# Changes to a minibinder against cytochrome c

The binder covered a surface of cytochrome c where helices and loops presented several histidines, a hydrophobic patch, and tryptophan and tyrosine rings.

Target sequence: MAGDGAAIARGAKLYAKHCAACHGARLEGQPNWKSPLPSGRLPAPPHDASGHTWHHPDGVLFRVTKEGAAAIVGGGYESDMPGFGEILGDEDIRAILAFIKSTWPERERAYQAEMSRREREKTQ

Starting 66-residue minibinder: QLPYSRKNLKEFVEKYKDLGFEYYEIVHILIIQGNEELLEALREDGDGEWDDEDEKFYEKWLKERR

Here is the predicted structure of the unmutated complex.
Amino acid sequence: MAGDGAAIARGAKLYAKHCAACHGARLEGQPNWKSPLPSGRLPAPPHDASGHTWHHPDGVLFRVTKEGAAAIVGGGYESDMPGFGEILGDEDIRAILAFIKSTWPERERAYQAEMSRREREKTQ
Amino acid sequence: QLPYSRKNLKEFVEKYKDLGFEYYEIVHILIIQGNEELLEALREDGDGEWDDEDEKFYEKWLKERR
Repeated sequence: MAGDGAAIARGAKLYAKHCAACHGARLEGQPNWKSPLPSGRLPAPPHDASGHTWHHPDGVLFRVTKEGAAAIVGGGYESDMPGFGEILGDEDIRAILAFIKSTWPERERAYQAEMSRREREKTQ
Repeated sequence: QLPYSRKNLKEFVEKYKDLGFEYYEIVHILIIQGNEELLEALREDGDGEWDDEDEKFYEKWLKERR
């Protein structure tokens, strides 16, 4: 497994505490997660392979978790995914993401690693 | 007005896809932002990605505006 086992275990605990209520204890997301809620906002999508978390590069995953989806999308976008930067440190966020990635099959993990590699090349 | 318009729709879509957003999310973003011009352009252009679920969401949005 690519990654620190201790970091993954820490990430699992933090995920259960801060993420699972919306994204599911088994990373399965909310029912009908592609369909807007009555509020007009999207429900929490899965974080497992059935969703699209693995489509995002590391920088996007980190910033969405730290700053919230509305801050990243901009333009008046509204989202129920808040930023966690006020209660989670950067290492905590990285641990959560490591845990999520550890649940993915190799294909999804490799795709996401490639997206992250491309992101790093753009910022350098 | 808007930084994106019908004439640079592909550029807009590619930007969000490079960030990892799915097509249905891009549709939802445009609806929440109230960007009717780009939403209509996306629906008309298609590229085969606009599906029945996108159409249902769009039709619901239209009804709520009237």

The binder's first helix and following loop lay near target His52, His55 and His56. Its second helix reached from target Trp33 and Leu42 to Val73 and Tyr77, and its fourth touched target Pro36. All structures and binding outcomes here were computed predictions, not measurements. A script made each variant from the current lead, the best design so far.

## Glu22Asn + Ile32His

Binder Glu22, in the loop, touched target His52 and hydrogen-bonded to His55; binder Ile32, in the second helix, met target Tyr77 and Glu78. The changes yielded a far looser predicted binder and were discarded. No reliable pose emerged to explain the loss.

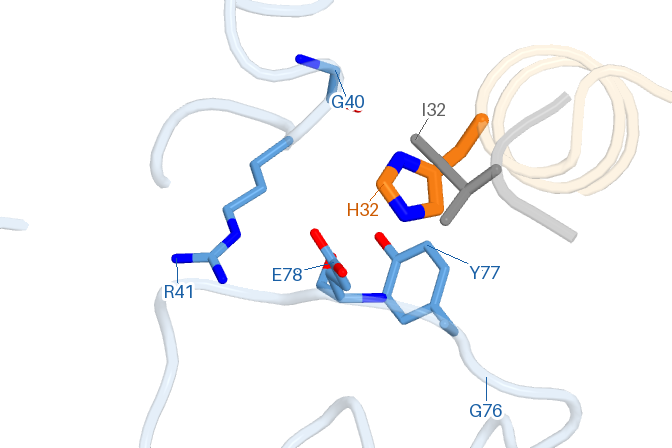
Binder Ile32His is shown with the old side chain gray, the new one orange, and target residues including Tyr77 and Glu78 blue. Here and below, any dashes link polar atoms that lie close in one sampled model; the text goes by what most predictions agree on, which may be fewer bonds.

## Lys17His + Leu19Lys

In the binder's first helix, Lys17 had no lasting contact, while Leu19 touched target Val60 and made a backbone hydrogen bond to His56. The pair made predicted binding stronger and was kept. His17 now rested against target His56, and Lys19 against target Ile72. Binder Phe21 exchanged target His56 for Ala69 and Ile72, plausibly better partners for a hydrophobic ring, and binder Glu22 gained a hydrogen bond to target His56.

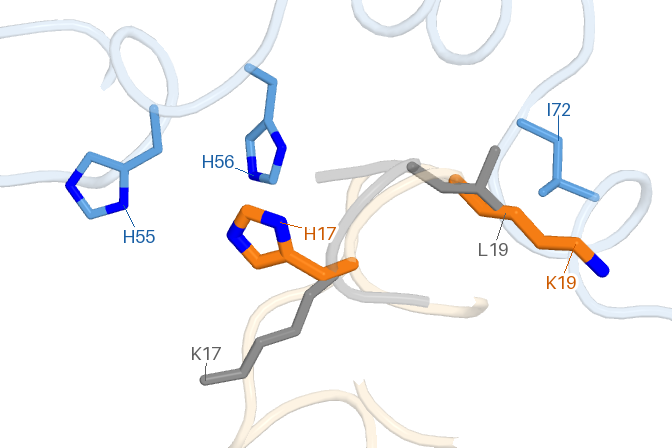
Lys17His and Leu19Lys are shown near target His55, His56 and Ile72, with the old binder overlaid on the new pose.

## Lys19Val + Phe57Trp

Binder Lys19 touched target Ile72, and fourth-helix Phe57 touched target Pro36. Together, the changes appeared to disfavor modelled binding and were dropped. Val19 kept its partner and Trp57 added target Ser35, so the contacts left the decline unexplained.

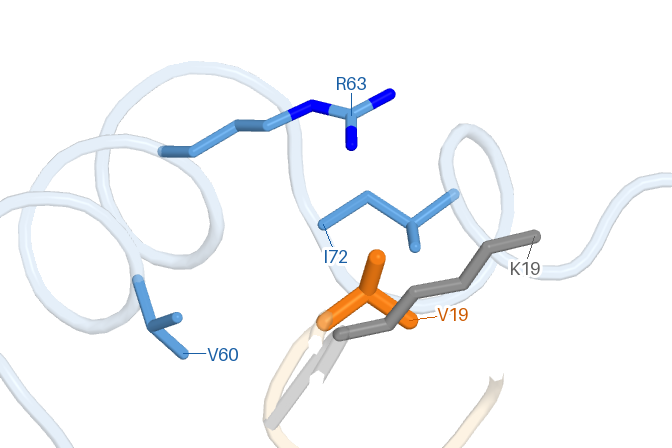
Lys19Val is shown near target Val60, Arg63 and Ile72.

## His17Leu + Ile32Leu

Binder His17 and Ile32 lay against target His56 and Tyr77, respectively. The changes yielded a looser predicted binder, and the current lead stood. Leu32 retained its contact, but Leu17 only grazed target His56, suggesting that a ring fitted better there.

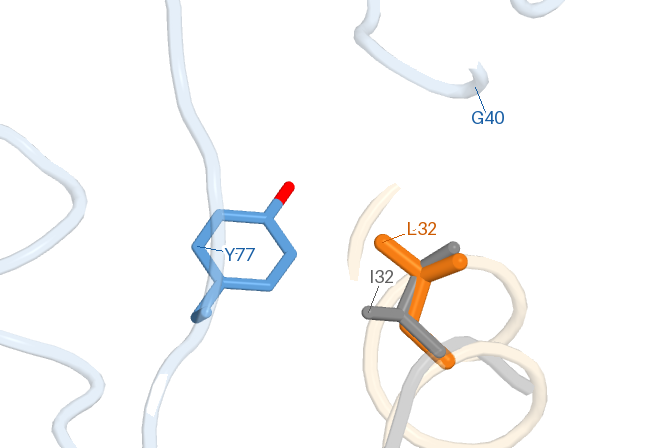
Ile32Leu is shown near target Gly40 and Tyr77.

## Asp18Asn + Glu53Thr

Binder Asp18 brushed target Val60, and fourth-helix Glu53 brushed target Ser35. The pair made computed binding stronger and was carried forward. Asn18 stayed peripheral, while Thr53 settled against target Lys34. Either that packing or the removal of negative charge may have helped.

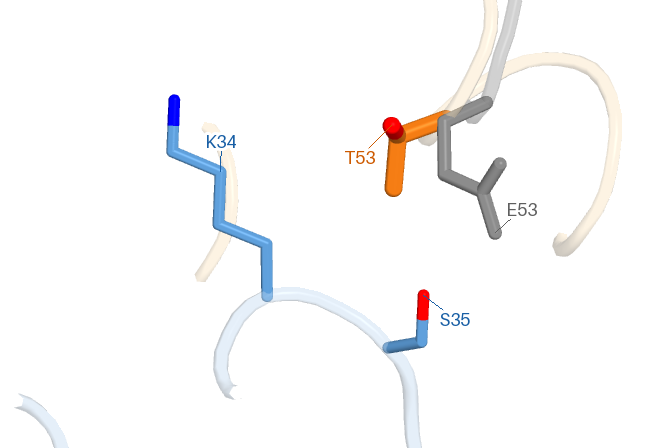
Glu53Thr is shown beside target Lys34 and Ser35.

## Asn8Gln + Ile32Lys

Binder Asn8, in the first helix, had no regular target partner; Ile32 touched target Tyr77. The changes appeared to favor predicted binding and entered the current lead. Gln8 remained uninvolved, whereas Lys32 kept target Tyr77 and hydrogen-bonded to the Gly40 backbone. A long chain with a polar tip may have suited both partners.

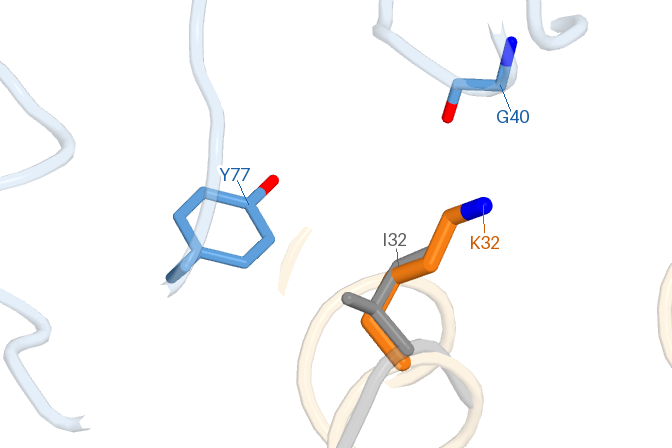
Ile32Lys is shown beside target Gly40 and Tyr77.

## Glu25Gln + Phe57Asn

Binder Glu25, in the second helix, touched target Leu42, and Phe57 touched target Pro36. The pair yielded a tighter predicted binder and was kept. Gln25 retained its contact, and Asn57 hydrogen-bonded to target Ser35 and the Lys34 backbone, although binder Lys32 no longer packed against target Gly40. This loop edge probably suited a small amide better than a ring.

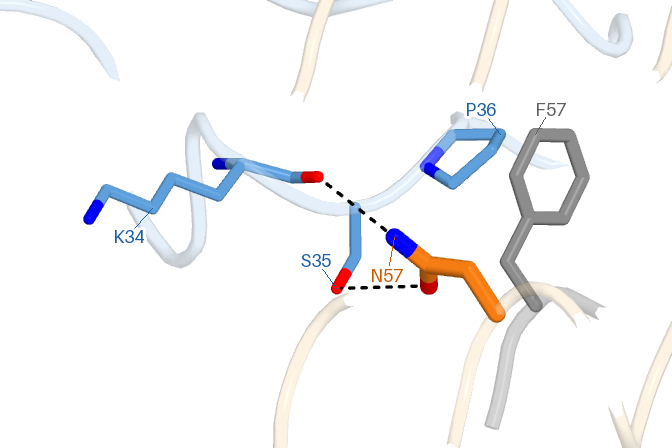
Phe57Asn is shown with target Lys34, Ser35 and Pro36.

## Glu22Asp + His28Asn

Binder Glu22 hydrogen-bonded to target His55 and His56. Second-helix His28 sat among target Pro36, Leu42 and Tyr77, hydrogen-bonding to Tyr77 and the Gly40 backbone. The changes made predicted binding much weaker and were discarded. The pose shifted: Asp22 lost target His55, Asn28 lost target Pro36 and Gly40, and binder Tyr24 left target His52. The shorter side chains may have lacked the necessary reach.

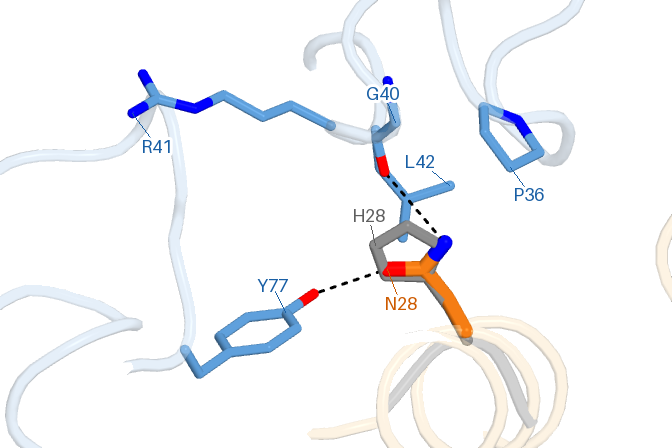
His28Asn is shown among target Pro36, Gly40, Leu42 and Tyr77.

## Phe21Leu + Glu59Gln

Binder Phe21, in the loop, covered target Ala69, Ile72 and Val73; fourth-helix Glu59 had no lasting contact. The pair appeared to disfavor computed binding and was dropped. Leu21 reached only target Val73, and binder His28 lost target Tyr77. Poorer hydrophobic coverage probably outweighed gains such as a salt bridge from binder Lys32 to target Glu78.

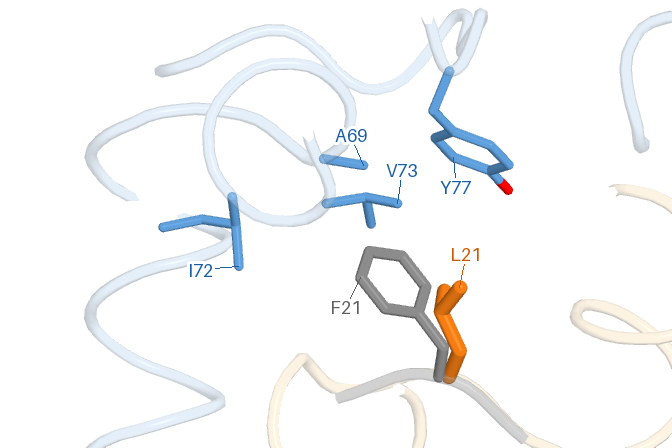
Phe21Leu is shown near target Ala69, Ile72, Val73 and Tyr77.

## His17Phe + Gln33Arg

Binder His17 met target His56 through packing and a backbone hydrogen bond; second-helix Gln33 by now had no consistent partner. The changes yielded a binder predicted to be about equivalent to the current lead, which was retained. Phe17 preserved both interactions and added target His55, while Arg33 hydrogen-bonded to the target Val73 backbone. Another flat ring thus seemed acceptable at position 17.

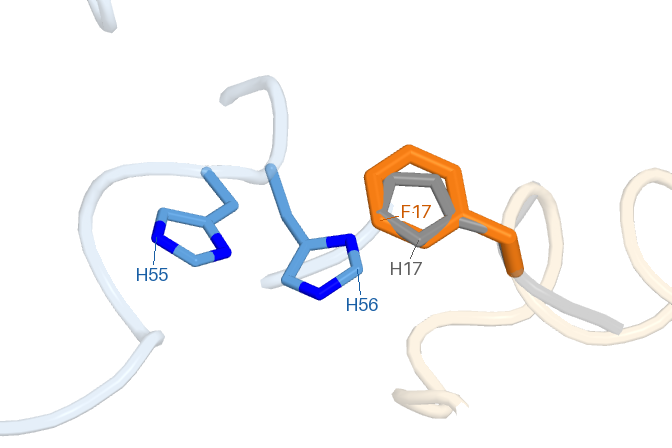
His17Phe is shown beside target His55 and His56.

## Phe21Asn + Tyr24Ala

Binder Phe21 covered the hydrophobic patch, while second-helix Tyr24 nestled among target Trp33, Lys34, Leu42 and His52, hydrogen-bonding to the last. The pair made predicted binding far weaker and was rejected. The binder could not be placed reliably, plausibly because both aromatic anchors were gone.

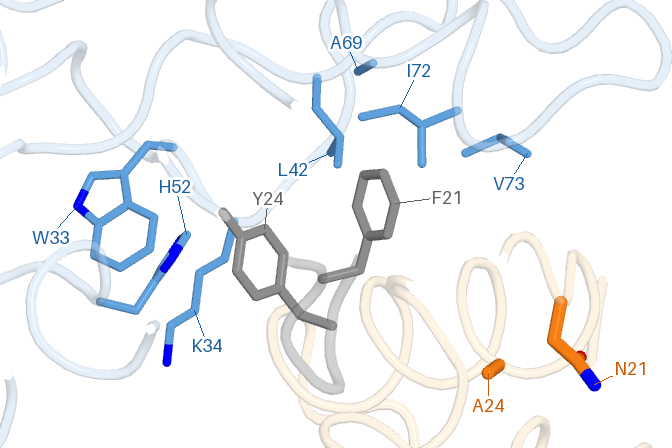
Phe21Asn and Tyr24Ala are overlaid on the earlier pose near target Trp33, His52, Ile72 and Val73.

## His17Leu + Thr53Gln

Binder His17 and Thr53 rested on target His56 and Lys34, respectively. The changes appeared to disfavor modelled binding strongly and were dropped. Leu17 again scarcely reached its partner. Gln53 added target Ser35, but binder Asn57 lost its hydrogen bond there, perhaps crowded by the longer neighbor.

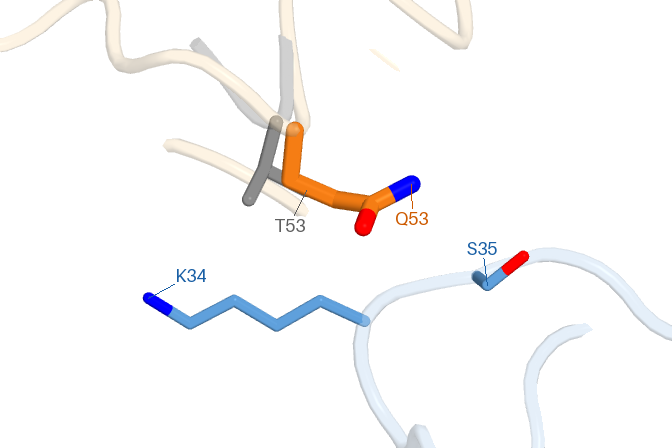
Thr53Gln is shown beside target Lys34 and Ser35.

## Tyr24Trp + Ile29Leu

Binder Tyr24 hydrogen-bonded to target His52, and Ile29, on the same binder helix, touched target Val73 and Tyr77. The pair yielded a much looser predicted binder and was discarded. Leu29 kept its partners; Trp24 added target Pro45 but lost the hydrogen bond. Binder Phe21 and His28 also lost interactions, suggesting that the larger ring disturbed the surrounding fit.

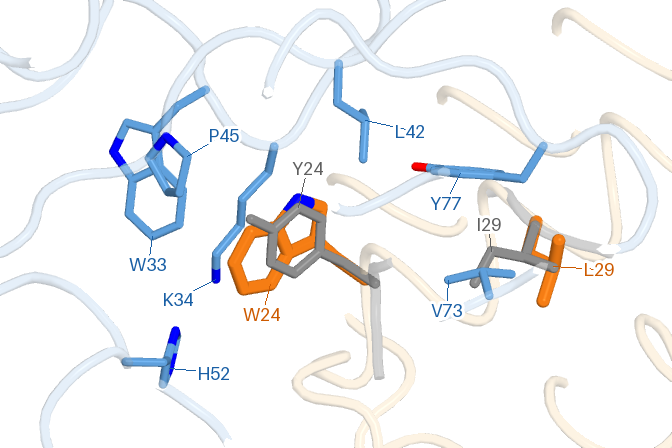
Tyr24Trp and Ile29Leu are shown with target Pro45, His52, Val73 and Tyr77.

## Gln25Met + His28Tyr

Binder Gln25 touched target Leu42, and His28 bridged target Gly40 and Tyr77. The changes made computed binding far weaker and were rejected. Met25 moved to target His52. Tyr28 packed more widely but lost the hydrogen bond to target Tyr77, which binder Lys32 also left. Extra bulk apparently could not replace histidine's bonding geometry.

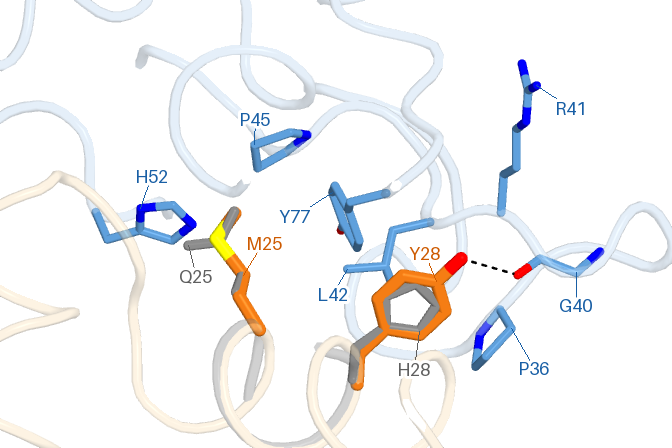
Gln25Met and His28Tyr are shown with target Gly40, Leu42, His52 and Tyr77.

## Phe21Lys + Tyr24Leu

Binder Phe21 lay by target Ile72, and Tyr24 by target Trp33 and His52. The pair appeared to disfavor predicted binding heavily and was dropped. No dependable pose resulted; a charge facing hydrophobic residues and the missing tyrosine could each have contributed.

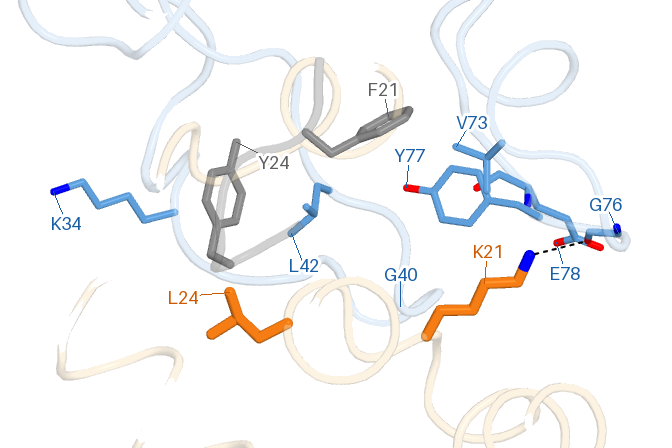
Phe21Lys and Tyr24Leu are shown with target Lys34, Leu42, Val73 and Tyr77.

## Glu22Asp + Tyr24Asn

Between them, binder Glu22 and Tyr24 hydrogen-bonded to target His52, His55 and His56. The changes yielded a far looser predicted binder and were discarded. Its placement was uncertain, possibly because the smaller residues could not span the histidines.

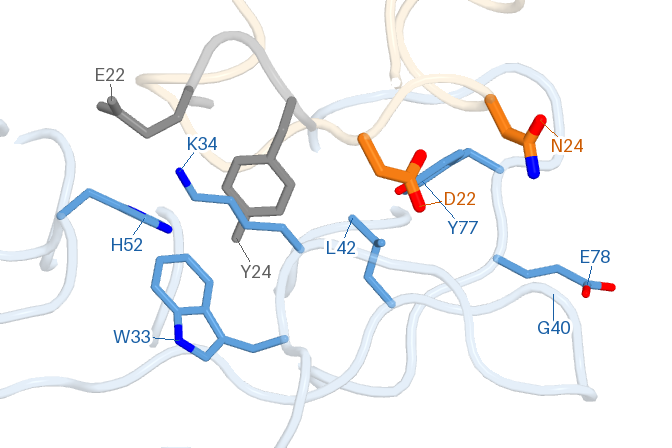
Glu22Asp and Tyr24Asn are overlaid on the earlier pose near target Trp33, Leu42 and His52.

## His17Lys + Asn57Arg

Binder His17 engaged target His56, and Asn57 hydrogen-bonded to target Lys34 and Ser35. The pair made modelled binding much weaker and was rejected. Lys17 only skimmed its partner, Arg57 lost target Ser35, and binder Thr53 left target Lys34. Long cationic chains probably fitted these sites poorly.

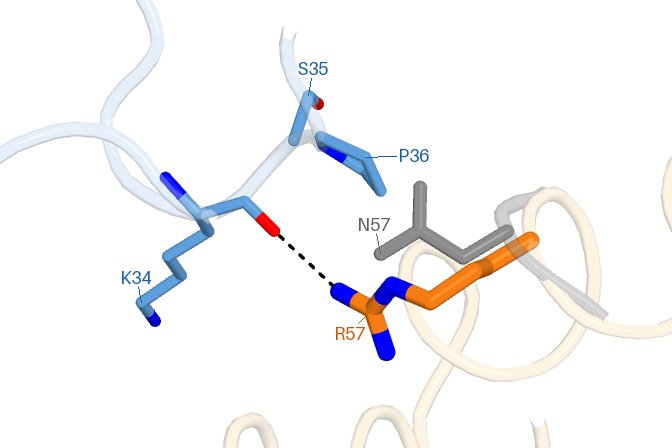
Asn57Arg is shown with target Lys34, Ser35 and Pro36.

## Phe21Leu + Asp45Glu

Binder Phe21 covered target Ala69, Ile72 and Val73; Asp45, in a binder loop, had no lasting contact. The changes appeared to disfavor predicted binding strongly and were dropped. Glu45 stayed uninvolved, Leu21 again reached only target Val73, and binder His17 and Lys32 lost interactions. The repeated decline implicated leucine, although it was never tested alone.

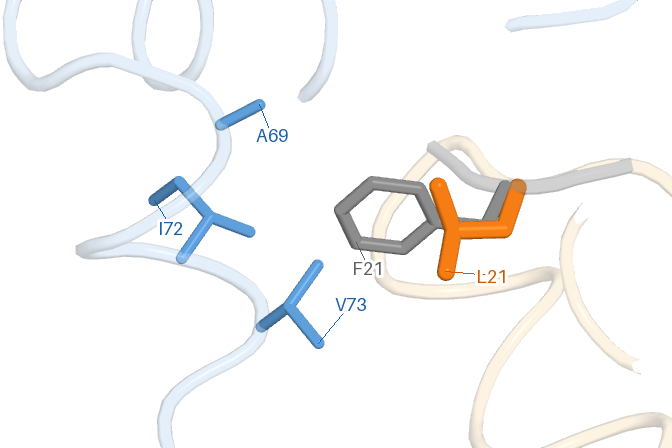
Phe21Leu is shown beside target Ala69, Ile72 and Val73.

## The final design and what the target favored

The best design carried Asn8Gln + Lys17His + Asp18Asn + Leu19Lys + Glu25Gln + Ile32Lys + Glu53Thr + Phe57Asn. It was predicted to bind far better than the starting design, with a confidently modelled interface.

Final sequence: QLPYSRKQLKEFVEKYHNKGFEYYQIVHILIKQGNEELLEALREDGDGEWDDTDEKNYEKWLKERR

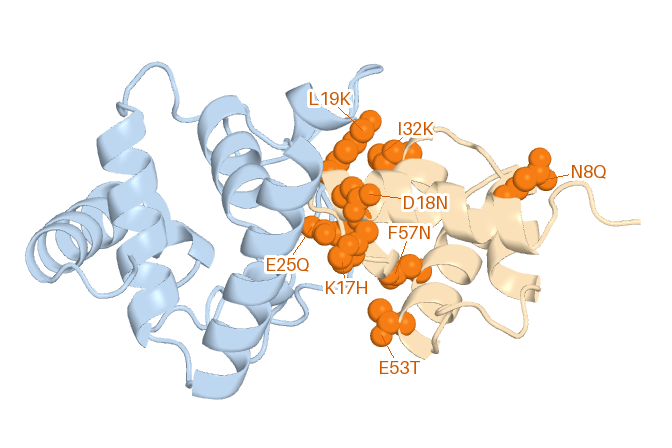
The final complex is shown with the target pale blue, the binder pale orange and the changed side chains as orange spheres.

Because changes came in pairs, individual preferences remained inferences. The predictions favored keeping the binder's central contacts: Phe21 on the target's hydrophobic patch, Glu22 reaching target His55 and His56, Tyr24 packed by target Trp33 and hydrogen-bonded to His52, and His28 bridging target Gly40 and Tyr77, with hydrophobic binder Ile29 alongside.

Around these, they favored a flat ring at binder position 17, lysines at 19 and 32, glutamine at 25, and small neutral polar residues at 53 and 57 facing target Lys34 and Ser35. They argued against shrinking the central side chains, enlarging the rings at 24 and 28, and trading hydrogen bonds for extra bulk.